The surface this binder covers is a stretch of beta sheet with loops and short helical segments around its edge. Aromatic and aliphatic side chains lie across the middle, while lysines, arginines and a few acidic residues line the rim. It belongs to a RelE/ParE family toxin from a type II toxin-antitoxin system of a Thermoprotei archaeon.

The target's sequence: MRLEIEFTKSALKDLKSLPRDIQERVIGVLLRIRSNPYRYSKKLAGTDFYKVRVGDYRIINWISDKIYVLKIAHRKKIYRYF

The starting design, a 92-residue minibinder: QQYYNLHSKKLRREFVPELFRGIVVFTAAKEQGKSSKEAKKEALKSMKLVPLLTKNGYTSKRIDEFKQQIKKMFAAIAGEDPDDEDEEEQNQ

Co-folded model of the target and the binder:
């Protein structure tokens, strides 16, 4: 059974801002994990939130009746370098 | 005892807008230049977690644990996940 994917407005903005090749990889990964999201996603320690790695980016998800894509974030602390 | 895993269909529906609101507030605060600590505080304040979880049978202890989960999610969004901090030395 494949779960539906729903993006937050914030996650759609993130996706749009990524380099084109990374956008394509993110979409491909999300479509691939729909059949078994818990197997292909890593649980954030001590939480019910999950991450999926795509290069230097992390897709932060909440998995319930759907895969809710909450944010797509760079793995390093980008706010620290401003 | 209540688990912070949201199994009730009704609870999940009611949580989604709160989760989305928290992310919007957190992101906006970070874009304004606020610290992650300030952004997390503002985001959690915008979410109505205490009344939502209390009416669904969660104890104060479990609600506090769920708030800590939300803070960890915000940290991951900001690139502050402990699993990822070792990577900053590789990214000059």
């Amino acid at each position: 059974m494949r779960l539906e994917i729903e993006f937050t407005k914030s996650a759609l903005k993130d996706l749009k801002s990524l380099p084109r090749d990374i956008q394509e990889r993110v979409i491909g990964v999300l479509l691939r994990i729909r059949s078994n999201p818990y197997r292909y996603s890593k649980k954030l320690a001590g939480t019910d939130f999950y991450k999926v790695r795509v290069g230097d980016y992390r897709i932060i998800n909440w998995i319930s009746d759907k895969i809710y894509v909450l944010k797509i974030a760079h793995r390093k602390k980008i706010y620290r370098y401003f | 005892q209540q688990y912070y895993n949201l199994h009730s269909k009704k609870l999940r529906r009611e949580f989604v807008p709160e989760l989305f609101r928290g992310i919007v507030v957190f992101t906006a605060a970070k874009e304004q230049g606020k610290s992650s600590k300030e952004a997390k505080k503002e985001a959690l304040k915008s979410m109505k977690l205490v009344p939502l979880l209390t009416k669904n049978g969660y104890t104060s202890k479990r609600i506090d644990e769920f708030k800590q989960q939300i803070k960890k999610m915000f940290a991951a969004i900001a690139g502050e996940d402990p699993d990822d901090e070792d990577e900053e030395e590789q990214n000059q």

Every structure and binding outcome here comes from computation, and none has been measured. Each mutant is made from the best design so far, the incumbent, and judged against it. Replacements are always in the binder, which starts with its first and fourth helices against the target and loops reaching to the rim.

Per the model, p.Glu88Asp probably does not alter affinity for the target. Glu88, in the binder's fifth helix, only grazes target Arg80, and the shorter aspartate finds no lasting partner. There seems to be little to lose here, and the incumbent stays.

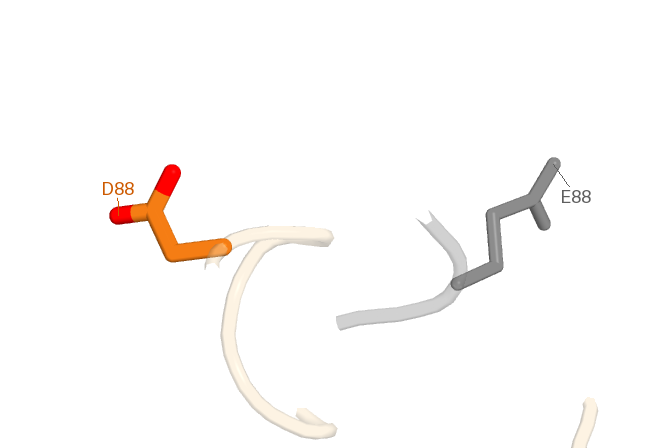
The p.Glu88Asp site, with the old binder laid onto the new pose, shows the old side chain in gray and the new in orange; target residues, blue in these close-ups, are too distant to appear. Only one of the repeated predictions is pictured each time, with dashes for its possible hydrogen bonds; the text goes by what most predictions agree on, which may be fewer bonds.

Mutant p.Leu19Phe behaves in the prediction as a severely compromised binder. Leu19, on the first helix, nestles against target Phe49, Trp62 and Leu70. With phenylalanine there, the binder cannot be placed reliably. Both side chains are hydrophobic, so the likely trouble is fitting a broad, rigid ring into a space suited to leucine.

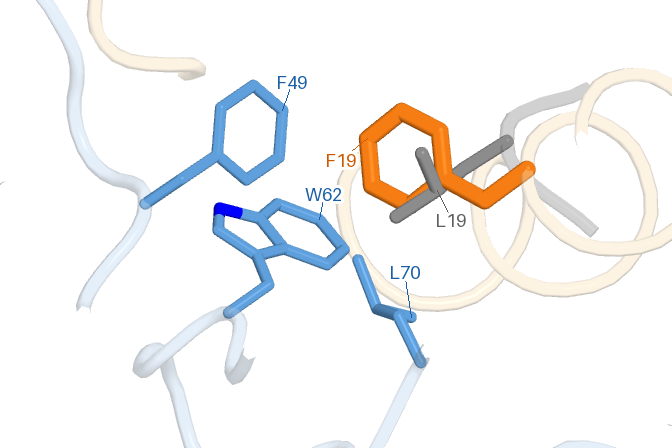
Replacement p.Leu19Phe beside target Phe49, Trp62 and Leu70.

All told, the mutant combining p.Val16Ala and p.Ile23Leu is predicted to bind far more weakly. On the incumbent's first helix, Val16 rests on target Tyr68 and Ile23 on target Leu70, but the mutant has no dependable pose. Alanine removes nonpolar surface and leucine moves a branch point, so either or both could spoil the fit.

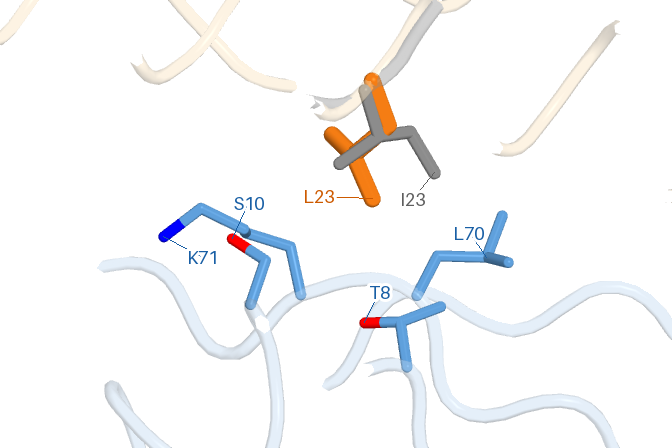
Replacement p.Ile23Leu, laid onto the earlier design's pose, with target Thr8, Ser10, Leu70 and Lys71.

The computed effect of p.Ile23Phe on binding, judged against the incumbent, is a large reduction. Isoleucine's contact with target Leu70 gives way to an uncertain placement of the whole binder. As at binder position 19, an aromatic ring appears to be a poor substitute for a compact aliphatic group.

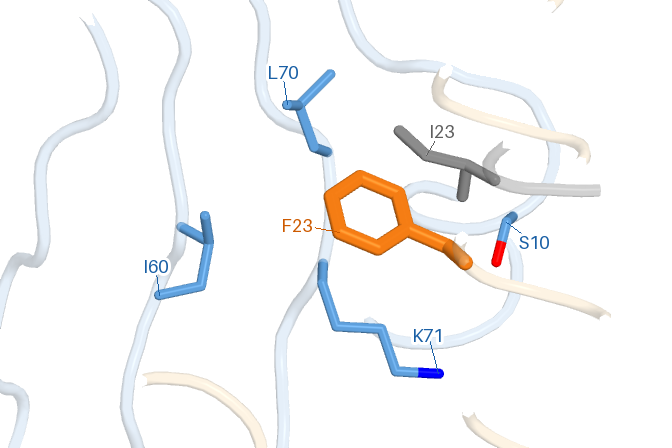
Replacement p.Ile23Phe among target Ser10, Ile60, Leu70 and Lys71.

Carrying p.Ile77Tyr, the binder is expected to attach less firmly. Ile77, on the fourth helix, leans on target Lys71, whose long carbon chain can serve as a hydrophobic surface. Tyrosine is larger and has a polar tip, which may suit the spot less well, though the model offers no trustworthy pose to check.

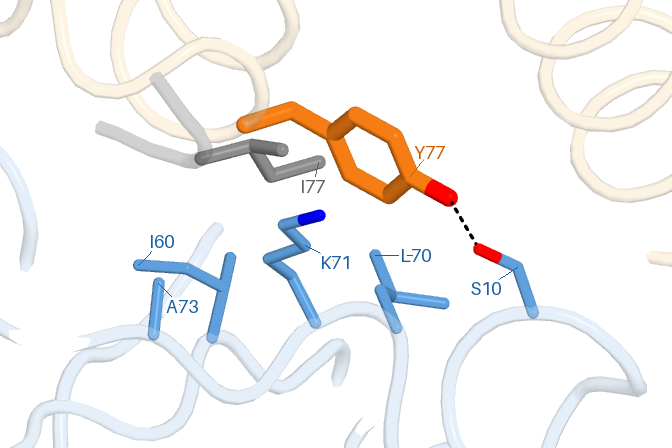
Replacement p.Ile77Tyr with target Ser10, Ile60, Leu70, Lys71 and Ala73.

With p.Gln69Met, predicted binding holds. Gln69, on the fourth helix, touches target Thr47 and hydrogen-bonds to the backbone of target Asp48. Methionine trades that bond for packing against target Thr47, Asp48 and Phe49. The binder also shifts, its Glu85 gaining a salt bridge to target Lys51 as its Asp84 loses one to target Arg58. The exchanges apparently cancel, and the replacement is not kept.

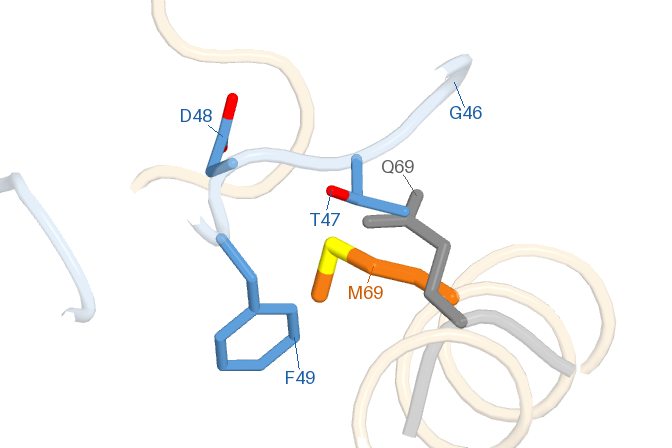
Replacement p.Gln69Met against target Gly46, Thr47, Asp48 and Phe49.

Per the model, p.Ala76Asp together with p.Glu85Asp probably lowers affinity sharply. Ala76, on the fourth helix, sits against target Leu44 and Ile60, while the binder's loop residue Glu85 has no stable partner. No convincing complex emerges for the mutant. Pressing a charge against hydrophobic side chains is the plausible cause, but the pairing leaves that unproven.

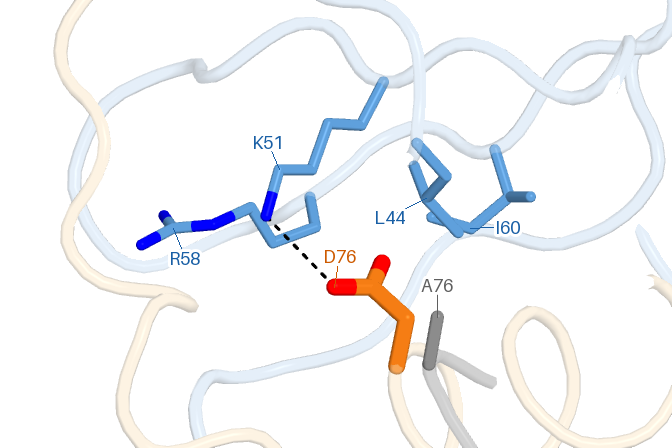
Replacement p.Ala76Asp near target Leu44, Lys51, Arg58 and Ile60.

Mutant p.Asp84Glu is modelled as a weaker binder. From the loop after the fourth helix, Asp84 forms salt bridges with target Lys51 and Arg58. Glutamate keeps the charge and adds a carbon, yet the pose becomes uncertain, suggesting that the carboxylate's placement matters.

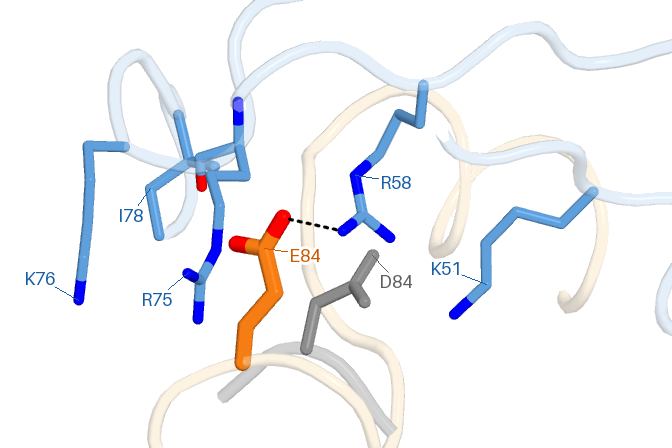
Replacement p.Asp84Glu with target Lys51, Arg58, Arg75, Lys76 and Ile78.

All told, the p.Tyr4Met mutant is predicted to bind far more strongly. Tyr4, in the binder's N-terminal loop, merely brushes target Gly46 and Asp48. Met4 lies against target Phe49 and makes a backbone hydrogen bond to target Asp48. As the pose adjusts, binder Gln1 and Tyr3 gain backbone hydrogen bonds to target Lys43 and Asp48, respectively, and binder Arg12 meets target Asp65, while binder Phe20 leaves target Thr8 and Tyr68. A flexible hydrophobic side chain seems to let the whole terminus settle along the target's loop. This mutant becomes the incumbent.

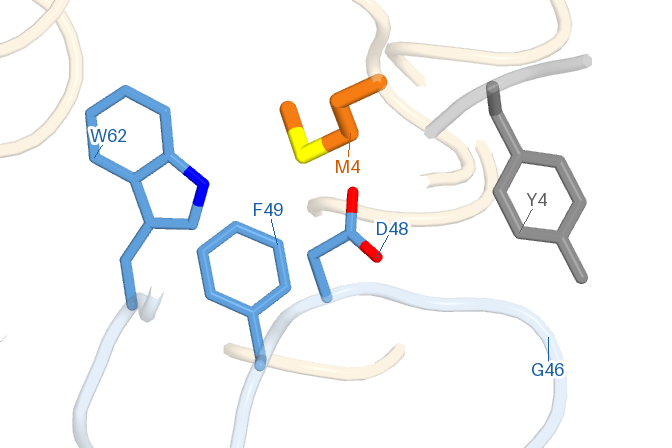
Replacement p.Tyr4Met beside target Gly46, Asp48, Phe49 and Trp62.

The effect of p.Asp84Ala on predicted binding is a reduction. In the new incumbent, Asp84 still pairs with target Lys51, whereas alanine has no charge and holds no contact. Taken with the glutamate result, this suggests that the loop needs both the charge and the short reach of aspartate.

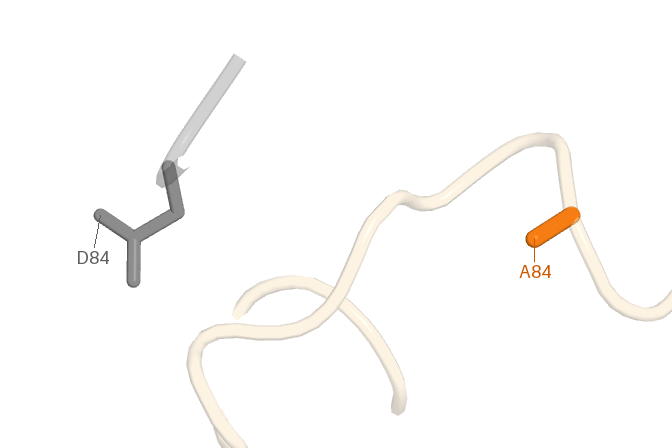
The p.Asp84Ala site, with the old binder laid onto the new pose and no target residue near enough to draw.

Carrying p.Phe20Tyr and p.Ile77Tyr, the binder is expected to attach much less firmly. On the first helix, Phe20 touches target Lys9 and Ser10, and Tyr20 retains only the serine. Binder Tyr77 keeps isoleucine's contacts with target Ile60 and Lys71 and adds target Ile78, but loses a backbone hydrogen bond to target Arg58. Since p.Ile77Tyr is unfavorable alone in the starting design, it probably contributes; the share of p.Phe20Tyr is unknown.

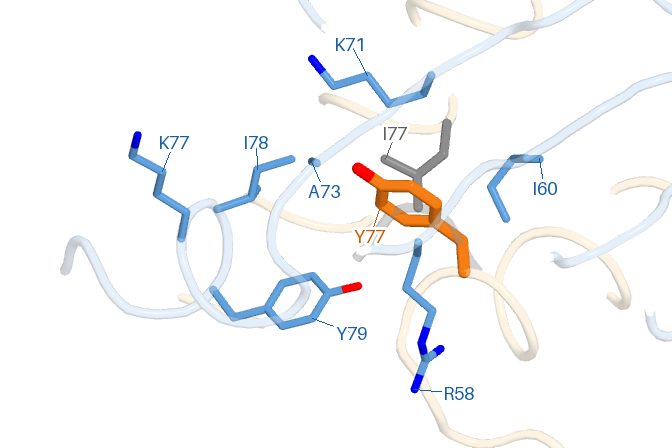
Replacement p.Ile77Tyr amid target residues including Arg58, Ile60, Lys71 and Ile78.

With p.Lys9Glu and p.Gln69Met together, computed binding improves. Binder position 9, on the first helix, has no persistent target contact with either charge, and position 69 touches target Thr47 before and after, so the contacts do not explain the gain. The earlier neutral result for p.Gln69Met hints at a role for the charge reversal, but it comes from a different background. Both replacements join the incumbent.

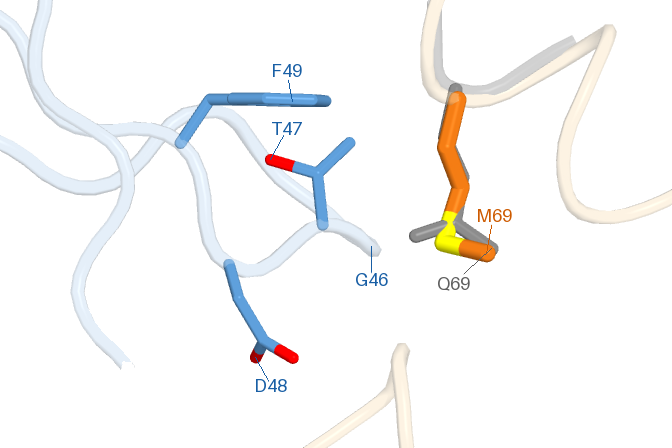
Replacement p.Gln69Met alongside target Gly46, Thr47, Asp48 and Phe49.

Per the model, p.Met4Glu probably lowers affinity a great deal. Methionine's packing against target Phe49 and its backbone bond to target Asp48 vanish, leaving glutamate scarcely in reach of that aspartate. The binder moves, and its Gln1 and Tyr3 lose their backbone bonds too. Swapping a hydrophobic anchor for an acid near another acid likely unseats the terminus.

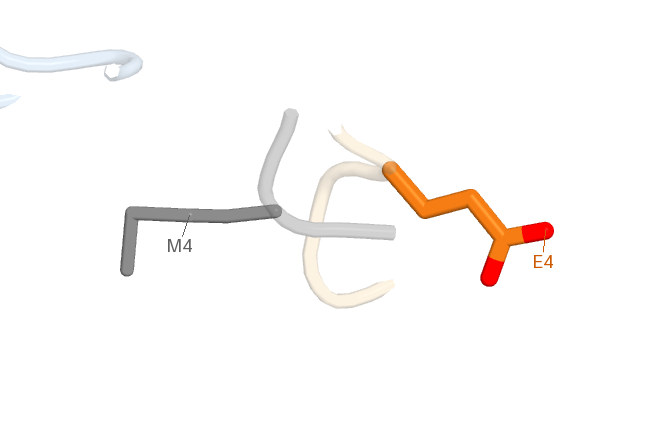
The p.Met4Glu site, with the old binder laid onto the new pose and no target residue within drawing distance.

Mutant p.Phe20His behaves in the prediction as an improved binder. Where the first helix's phenylalanine meets target Lys9 and Ser10, histidine meets target Thr8 and Ser10, and binder Met69 picks up target Gly46. A smaller, polar ring plausibly suits these hydroxyl-bearing neighbors. His20 is carried forward.

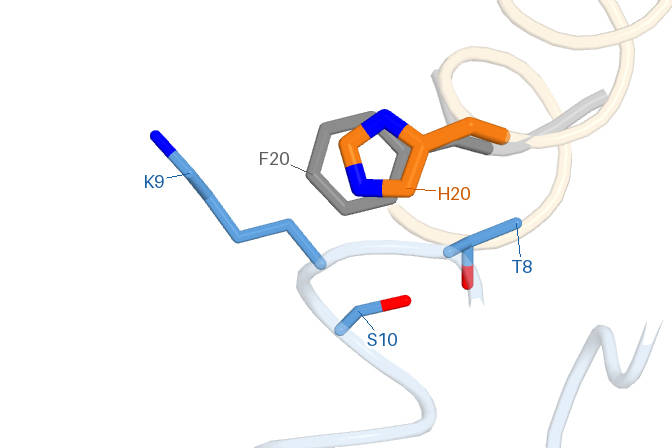
Replacement p.Phe20His next to target Thr8, Lys9 and Ser10.

All told, the p.Pro17Ala mutant binds more strongly in the model. Neither residue keeps contact with the target, so the interface offers no direct explanation. Position 17 lies within the binder's first helix, where proline cannot donate a backbone hydrogen bond, and alanine may steady that helix. The incumbent takes on Ala17.

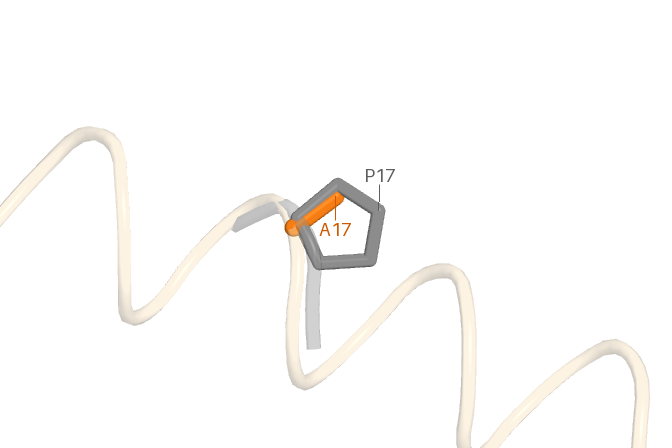
The p.Pro17Ala site, with no target residue close enough to show.

The predicted effect of p.Tyr3Lys, judged against the incumbent, is neutral. In the N-terminal loop, Tyr3 lies across target Lys43, Gly46, Thr47 and Asp48, with a backbone bond to the aspartate. Lysine keeps only the glycine and threonine contacts, so the others appear dispensable in this setting. Tyr3 stays.

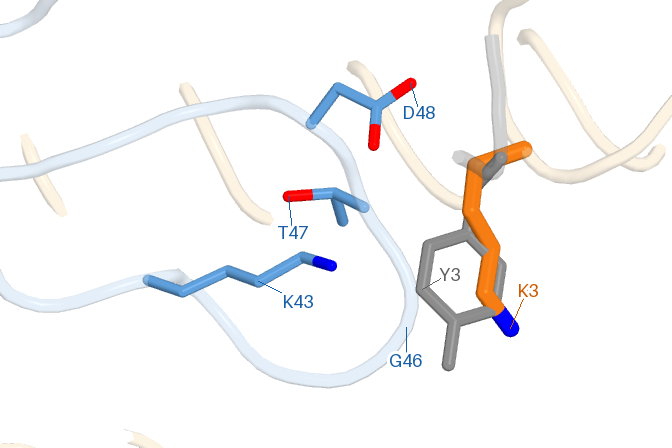
Replacement p.Tyr3Lys with target Lys43, Gly46, Thr47 and Asp48.

Carrying p.Met69Ala, the binder is expected to attach about as firmly. Methionine touches target Gly46 and Thr47, and alanine touches target Thr47 and Phe49. Elsewhere, binder Met4 gains target Thr47, while binder Arg13 loses both a salt bridge to target Glu6 and an unfavorable approach to target Lys66. Side-chain size seems to matter little at this fourth-helix position, and the incumbent is unchanged.

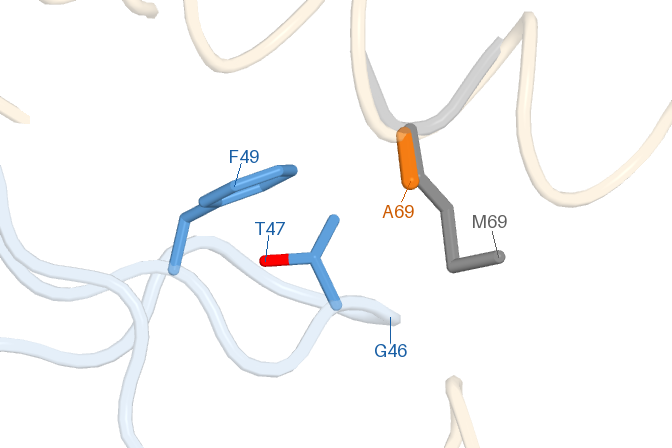
Replacement p.Met69Ala near target Gly46, Thr47 and Phe49.

With p.Lys30Arg and p.Glu31Arg, modelled binding holds. Neither first-helix position engages the target steadily in the incumbent or the mutant, which may be why even a charge reversal passes unnoticed. Neither replacement is adopted.

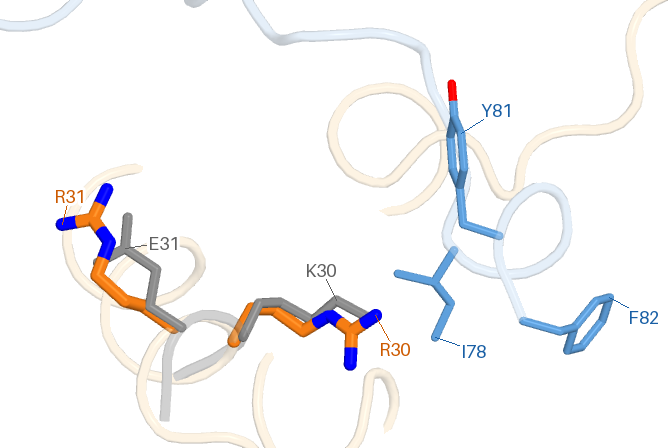
Replacements p.Lys30Arg and p.Glu31Arg with target Ile78, Tyr81 and Phe82.

Per the model, p.Ala76Phe probably lowers affinity. The fourth helix's alanine rests on target Leu44, whereas phenylalanine reaches target Lys51, Arg58 and Ile60 and makes a backbone hydrogen bond to the arginine. Binder Met73 also gains target Ile60, and binder Glu87 gains target Arg75. These added contacts do not account for the decline, though a bulky ring may sit awkwardly among the charged side chains. Ala76 stays.

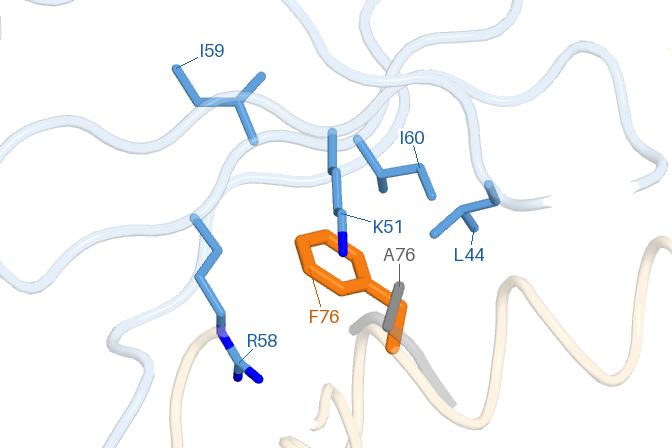
Replacement p.Ala76Phe among target Leu44, Lys51, Arg58, Ile59 and Ile60.

The best design overall carries p.Tyr4Met, p.Lys9Glu, p.Pro17Ala, p.Phe20His and p.Gln69Met. It is predicted to bind far better than the start, and its interface is modelled with confidence.

Its sequence: QQYMNLHSEKLRREFVAELHRGIVVFTAAKEQGKSSKEAKKEALKSMKLVPLLTKNGYTSKRIDEFKQMIKKMFAAIAGEDPDDEDEEEQNQ

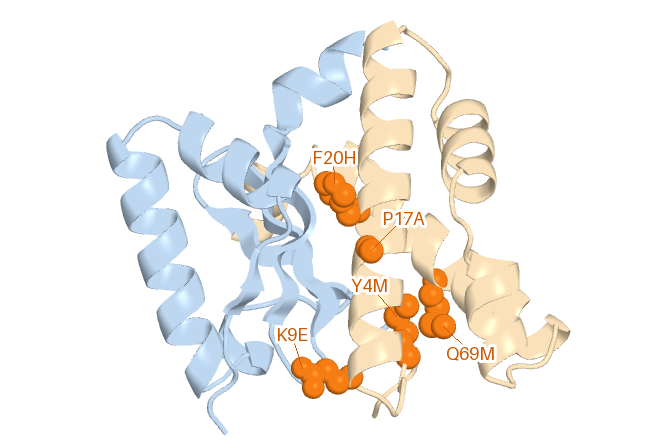
The whole final complex, with the target in pale blue, the binder in pale orange and the side chains that differ from the start as orange spheres.

For this target, the predictions favor a closely fitted hydrophobic center. On the binder's first helix, Val16, Leu19 and Ile23 cover target Phe49, Trp62, Tyr68 and Leu70. On its fourth, a small Ala76 meets target Leu44 and an aliphatic Ile77 meets target Ile60 and Lys71. Binder Leu6, Phe15, Ile70 and Met73 complete the patch, though no mutant tests them.

Around that center, the predictions favor a flexible hydrophobic residue at binder position 4, where methionine reaches target Phe49 and the nearby backbone bonds to target Lys43 and Asp48. They also prefer histidine at binder position 20, which hydrogen-bonds to target Ser10 in the final design, alanine over proline at 17, and aspartate at 84 opposite target Lys51. Binder positions 3, 30, 31 and 69 tolerate the changes tried. The things to avoid are aromatic rings at binder positions 19, 23, 76 and 77, an acid at 4 and probably at 76, and lengthening or removing the acidic side chain at 84.